Q: The target is a MaoC-like domain-containing protein from Propionibacteriales.

Target sequence: MIDVQIGQELPSLEIEVTRTTAVMYAGASGDFNPIHHSDHAAQAVGMPQVIIHGMWTMGAALRVVTDWIGDPTRVVNYFVRFTKPLPLPDDGVGAKMLVTAKVSAVDEGLATIAIEAKNGEEKLLGAAKAQVRLD

Starting minibinder: MSLKAIYDMSDDFDRDVFLGHYGMALSLRKRRKELKALIKNPKKYGSLSPKELEEAKIELKESKAFRKEVKKRFPRYLKRFLPRYAREHQ

Predicted complex (target, then binder):
Amino acid sequence: MIDVQIGQELPSLEIEVTRTTAVMYAGASGDFNPIHHSDHAAQAVGMPQVIIHGMWTMGAALRVVTDWIGDPTRVVNYFVRFTKPLPLPDDGVGAKMLVTAKVSAVDEGLATIAIEAKNGEEKLLGAAKAQVRLD
Amino acid sequence: MSLKAIYDMSDDFDRDVFLGHYGMALSLRKRRKELKALIKNPKKYGSLSPKELEEAKIELKESKAFRKEVKKRFPRYLKRFLPRYAREHQ
Repeated sequence: MIDVQIGQELPSLEIEVTRTTAVMYAGASGDFNPIHHSDHAAQAVGMPQVIIHGMWTMGAALRVVTDWIGDPTRVVNYFVRFTKPLPLPDDGVGAKMLVTAKVSAVDEGLATIAIEAKNGEEKLLGAAKAQVRLD
Repeated sequence: MSLKAIYDMSDDFDRDVFLGHYGMALSLRKRRKELKALIKNPKKYGSLSPKELEEAKIELKESKAFRKEVKKRFPRYLKRFLPRYAREHQ
């Protein structure tokens, strides 16, 4: 059984994401919405520039948990609310997402992990949490 | 080859792709259970208008379609390594 304490912080992740990431994700996912590769298309729907796919943000944020537990099948529940998009500057640098997490509850062999995903101080996900099987 | 083994051999980009689809399927599993209970026993959850019941049925159909799409987008090994129980209850 994996041993955890309420309030325990998981190792953080700092994830670089660029317009190349978005192109690769479009190919991998089949989501070719042009807001993920065209500033014109993004601006037409009210974004200042190209944004990464929300599903990429959701998946990359969960990696803070799976890097820690080692076995992705131990994740048995996951919930996020998408609150802010992550714009991708076309500047040779791109964006960074900081992912932090802590154990918020432990009950009968399940740990609840509260997850934060930020672009600077902006929260990208709301109420983000995963449940992990400890046995 | 187990899902853990495939995941361990993958780079971070491929892991992030997998985790987004896997995580969404888990999130929708809980919502599908709620929708099925609502549709089966609407009186238990208060009276639903015909519009509200129809919206719940549409949402359930869309959730099932998304789960099938997740399995289609990844190699069949992903389907083989998902826990049978979790897949049945998503």

A: All structures and effects on binding discussed here are computed predictions, not measurements.

Q: What happens if the binder's Asp12 changes to Asn and Ser27 to Val?

A: The design ranks about level with the start, which remains the running best. Both changes lie in helix 2. Asn12 still touches the target's Arg63 but, being neutral, loses the salt bridge, while Val27 settles against the target's Tyr78.

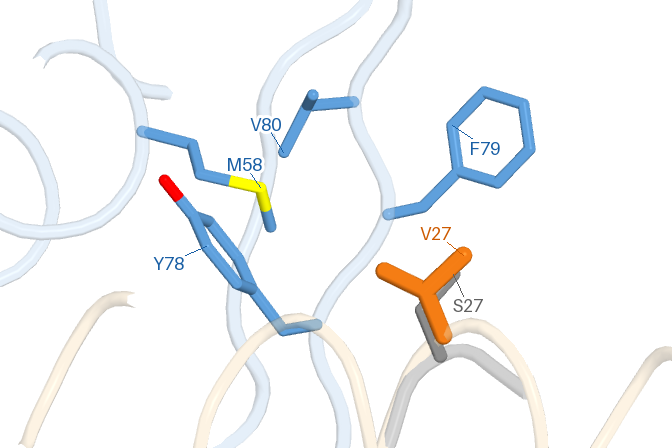
Ser27 to Val, with the old side chain gray, the new one orange, and target Met58, Tyr78, Phe79 and Val80 blue. In every panel, a dashed line is a polar contact in that particular model; the text follows the consensus of the predictions, so the two can differ.

Q: How about His21 to Gln with Leu26 to Asn?

A: That design is expected to be a far weaker binder. Position 21 only grazes the target either way. Leu26 lies against the target's Val75, Val76 and Asn77, which polar Asn hardly reaches, so lost packing is a plausible cause.

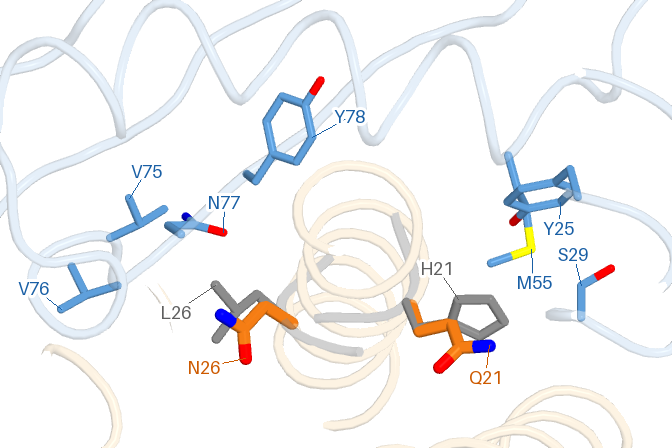
Leu26 to Asn and His21 to Gln, with target Ser29, Met55 and Val75 through Tyr78.

Q: And Asp12 to Asn alone?

A: The ranking is essentially unchanged, so the start stays. Contact with the target's Arg63 survives without the salt bridge, suggesting that this charge is dispensable.

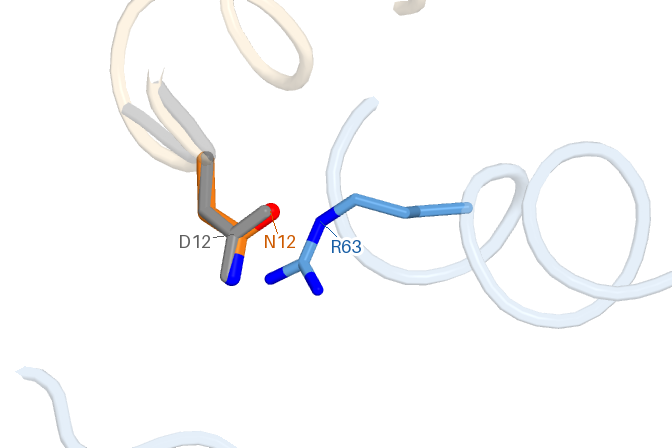
Asp12 to Asn beside target Arg63.

Q: What if Asp12 to Asn comes with Lys30 to Gln?

A: This ranks higher and becomes the running best. Gln30, in helix 2, brushes the target's Asn77, where Lys had no lasting contact, and the binder's Arg73 now rests on target Ser29. Since Asn12 alone makes little difference, Gln30 probably helps, though these small contacts hardly explain why.

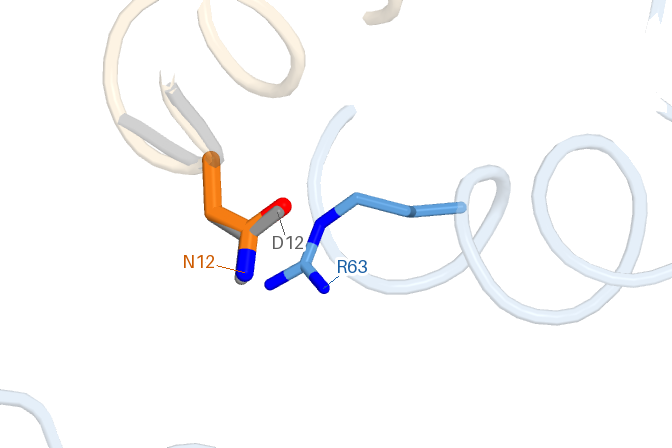
Asp12 to Asn, shown with target Arg63.

Q: From there, what about Tyr7 to Thr and Leu26 to Gly?

A: The design ranks far lower, and no reliable bound arrangement emerges. Tyr7, in helix 1, normally hydrogen-bonds to the target's Thr66 and leans on its Pro72. Thr is much shorter and Gly26 has no side chain, so two anchors may be lost at once.

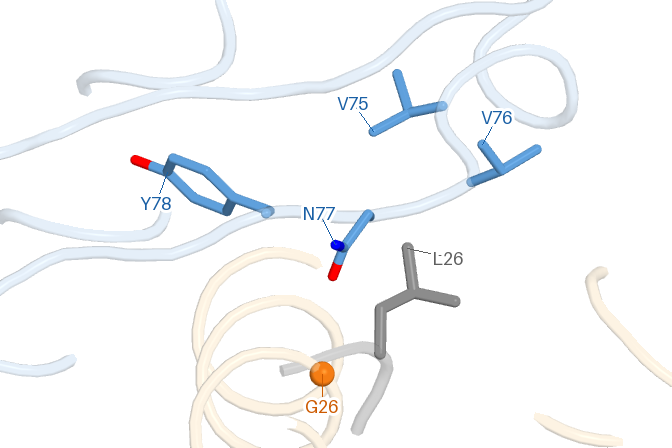
Leu26 to Gly beside target Val75 through Tyr78.

Q: How do Ser10 to Met and Ala25 to Ile fare?

A: A stronger binder is expected, and both changes carry forward. Neither loop position 10 nor position 25 in helix 2 touches the target consistently, before or after, so the contacts leave this gain unexplained.

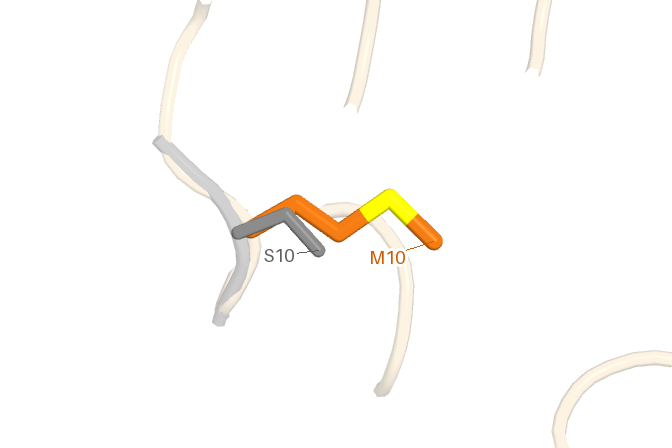
Ser10 to Met, with no target residue near enough to draw.

Q: What about Arg15 to Tyr with Val70 to Ile?

A: It ranks far lower than the running best. Tyr15 keeps contact with the target's Arg63 and hydrogen-bonds to its Thr66, while Ile70, in helix 3, sits more fully on target Met55. But the binder's Tyr7 loses its own bond to Thr66, and Leu3 and Lys4 lose their contacts with target Thr73 and Asp71. The new contacts may come at helix 1's expense.

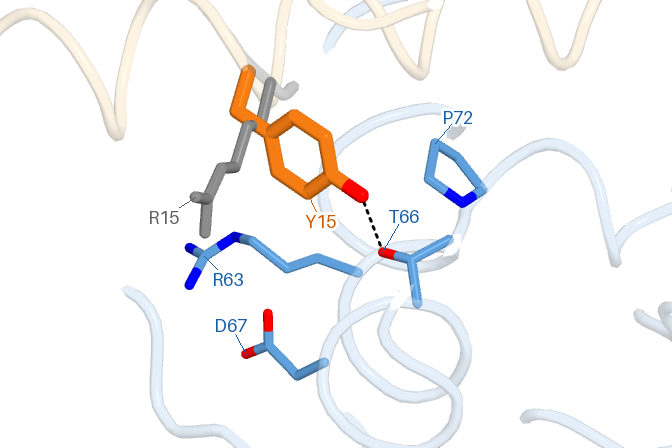
Arg15 to Tyr among target Arg63, Thr66, Asp67 and Pro72.

Q: Suppose Asp16 changes to Glu and Leu26 to Asp?

A: The result is expected to be a much weaker binder. Glu16 keeps the salt bridge to the target's Arg63 and adds a hydrogen bond to its Trp56. Asp26, however, loses steady contact with the target. A charge probably suits the Val75 and Val76 patch poorly, though neither change is isolated.

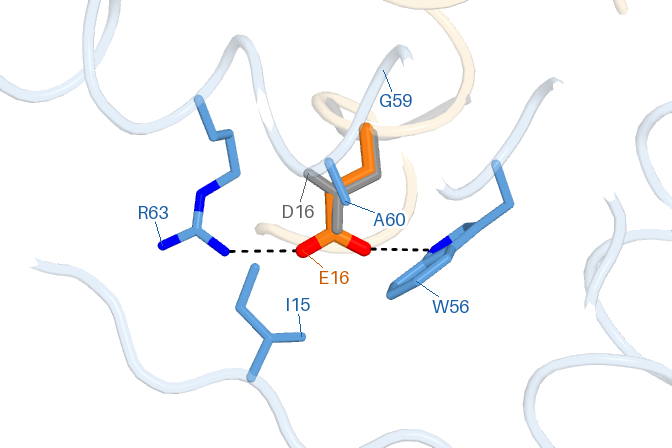
Asp16 to Glu near target Trp56, Ala60 and Arg63.

Q: What does Tyr7 to Leu do by itself?

A: The design ranks lower. Leu still meets the target's Pro72 but loses the packing and hydrogen bond with its Thr66. The binder shifts, gaining contacts at target Tyr25 and Val80 while its Leu19 leaves target Gly59 and Leu62. This suggests that Tyr7 helps set the binder's position.

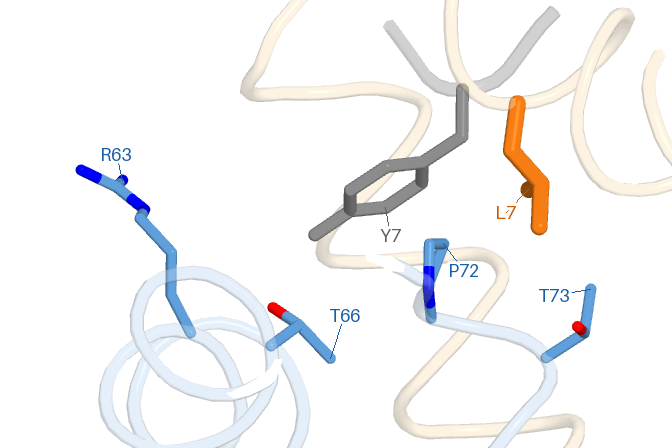
Tyr7 to Leu with target Arg63, Thr66, Pro72 and Thr73.

Q: And Asp16 to Met together with Leu19 to Ile?

A: That pair ranks far lower. Met16 cannot form the salt bridge to the target's Arg63. Ile19, branching nearer the backbone, keeps target Leu62 and Thr66 but misses Gly59 and Arg63. The binder's Glu69 also ends up near the target's like-charged Asp31. Any of these could contribute.

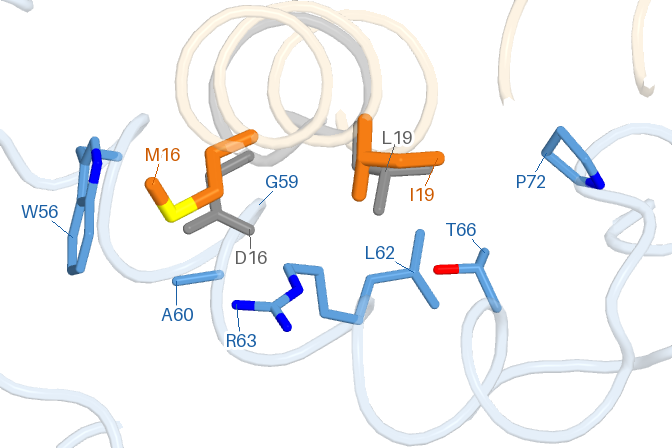
Asp16 to Met and Leu19 to Ile, with target Trp56, Gly59, Leu62, Arg63 and Thr66.

Q: What comes of Asp16 to Leu and Tyr22 to Leu?

A: This is expected to be a weaker binder. Leu16 reaches the target's Trp56 but gives up the Arg63 salt bridge, and Leu22 lacks the hydroxyl that bonds to the backbone of target Val75. New contacts at target Tyr78 and Val80 apparently do not compensate.

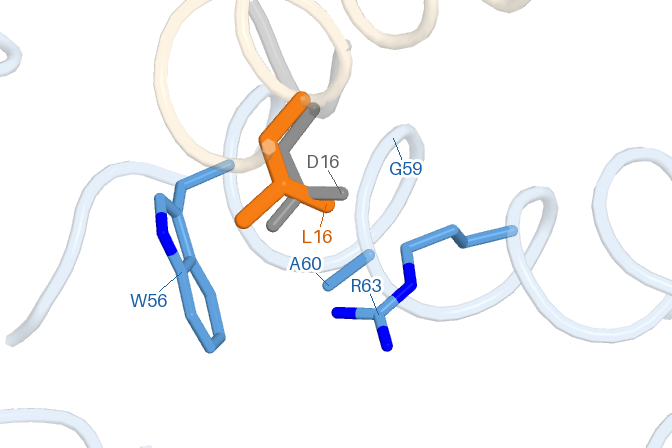
Asp16 to Leu beside target Trp56, Gly59, Ala60 and Arg63.

Q: How about Arg15 to Tyr with Leu26 to Ile?

A: It ranks much lower, and the binder cannot be placed with confidence. Arg15 normally lies along the target's Arg63, and Leu26 against its Val75 through Asn77. With no trustworthy new contacts to compare, the loss cannot be assigned to either change.

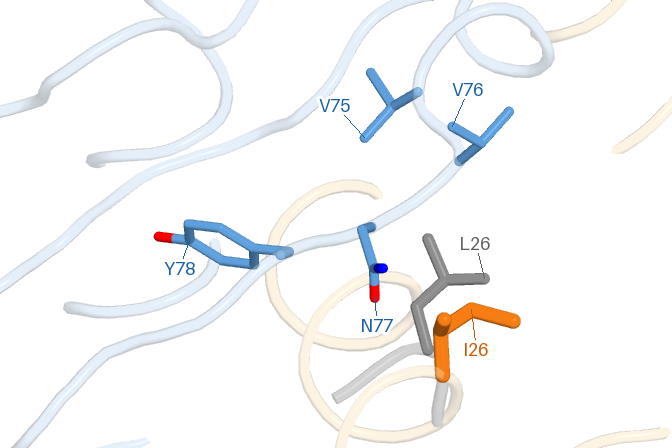
Leu26 to Ile, overlaid on the earlier design's pose, with target Val75 through Tyr78.

Q: What if Leu19 changes to Trp and Met24 to Lys?

A: A weaker binder is expected. Bulky Trp19 extends to the target's Pro72 and Val75, and the binder's Tyr22 and Ser27 lose their hydrogen bonds to the target backbone. Lys24 keeps target Met55 but loses Met58 and Phe82. Crowding and a charge on a nonpolar patch are both plausible costs.

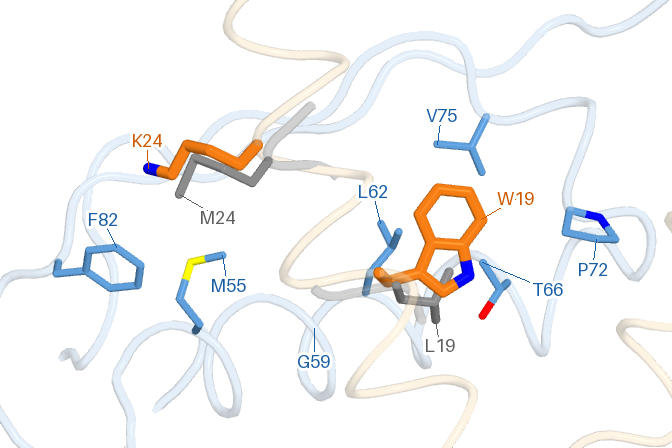
Leu19 to Trp and Met24 to Lys, with target Met55, Leu62, Pro72, Val75 and Phe82.

Q: And Leu26 to Phe with Arg73 to Met?

A: This design ranks lower. Phe26 touches the target's Val76 and Asn77 but misses Val75, perhaps because a flat ring fits less well. Met73, in helix 3, rests on target Ser29 and forfeits a salt bridge to target Asp31. Either loss may matter.

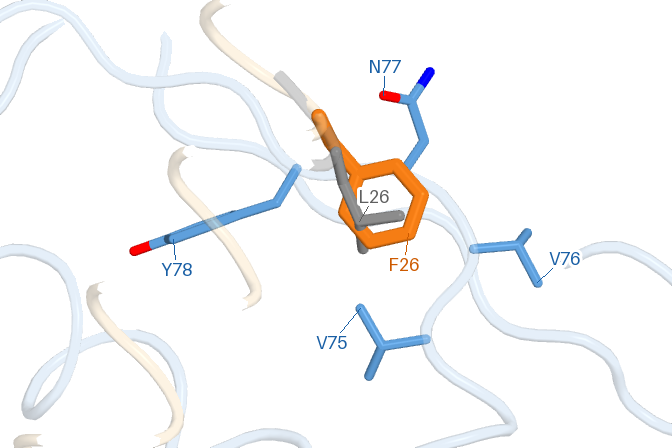
Leu26 to Phe beside target Val75 through Tyr78.

Q: What about Tyr7 to Phe and Asp16 to Asn?

A: Together they rank lower. Both residues keep their packing partners, but Phe7 cannot hydrogen-bond to the target's Thr66, and Asn16 trades the salt bridge with target Arg63 for a hydrogen bond. The hydroxyl, the charge or both therefore seem useful.

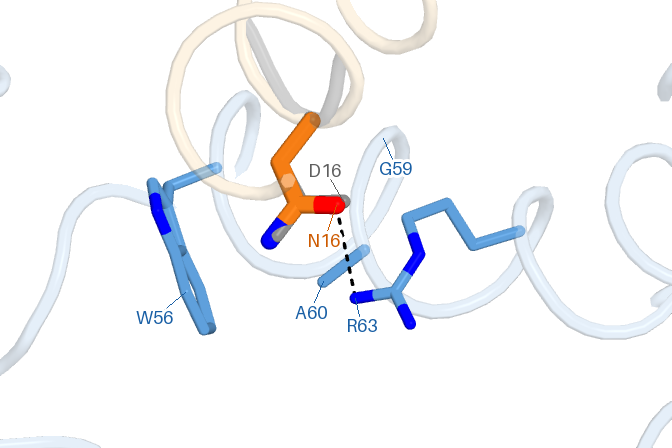
Asp16 to Asn near target Trp56, Gly59, Ala60 and Arg63.

Q: How does Tyr77 to Phe fare?

A: It is expected to be a stronger binder and becomes the running best. Either ring, projecting from helix 3, sits against the target's Ala28. Dropping the hydroxyl may suit that nonpolar spot, though the contacts show no difference.

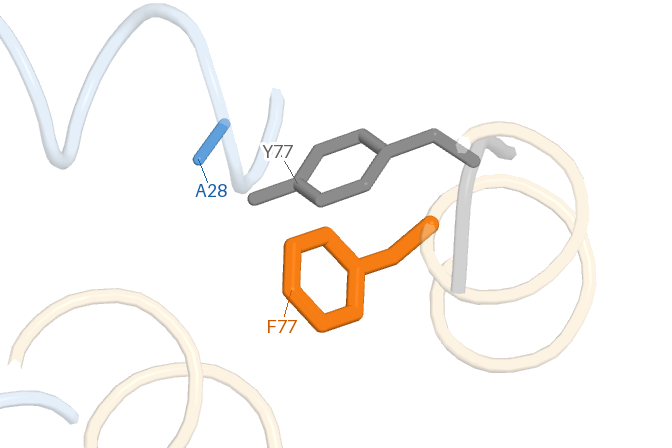
Tyr77 to Phe beside target Ala28.

Q: Which design is best overall?

A: The one combining Ser10 to Met, Asp12 to Asn, Ala25 to Ile, Lys30 to Gln and Tyr77 to Phe. It ranks far higher than the start, with a confidently predicted interface.

Its sequence: MSLKAIYDMMDNFDRDVFLGHYGMILSLRQRRKELKALIKNPKKYGSLSPKELEEAKIELKESKAFRKEVKKRFPRFLKRFLPRYAREHQ

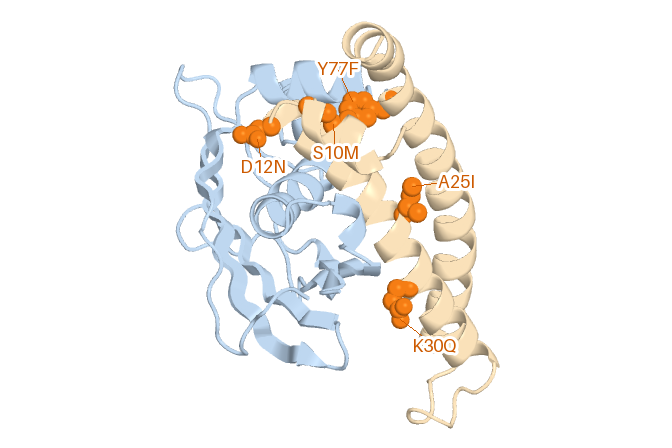
The final complex, with the target pale blue, the binder pale orange and the changed side chains as orange spheres.

Q: What does this target want from a binder?

A: The predictions favor nonpolar packing along helix 2: Phe13 and Val17 on the target's Tyr25 and Ala28, Leu19 on its helix around Leu62, Met24 on its Met55, Met58 and Phe82, and Leu26 on its Val75 through Asn77. They also favor polar anchors, with Tyr7 bonding to target Thr66, Asp16 pairing with target Arg63, and Tyr22, Ser27 and Arg29 bonding to the target's backbone. Phe is preferred over Tyr at binder position 77, position 12 needs no charge, and Met10, Ile25 and Gln30 accompany gains despite little or no contact.

The predictions argue against Leu at position 7 and against replacing Asp16, Leu19 or Leu26, even with similar residues, although the evidence for those three comes only from paired changes. Extra contacts appear to be a poor trade when they displace existing anchors.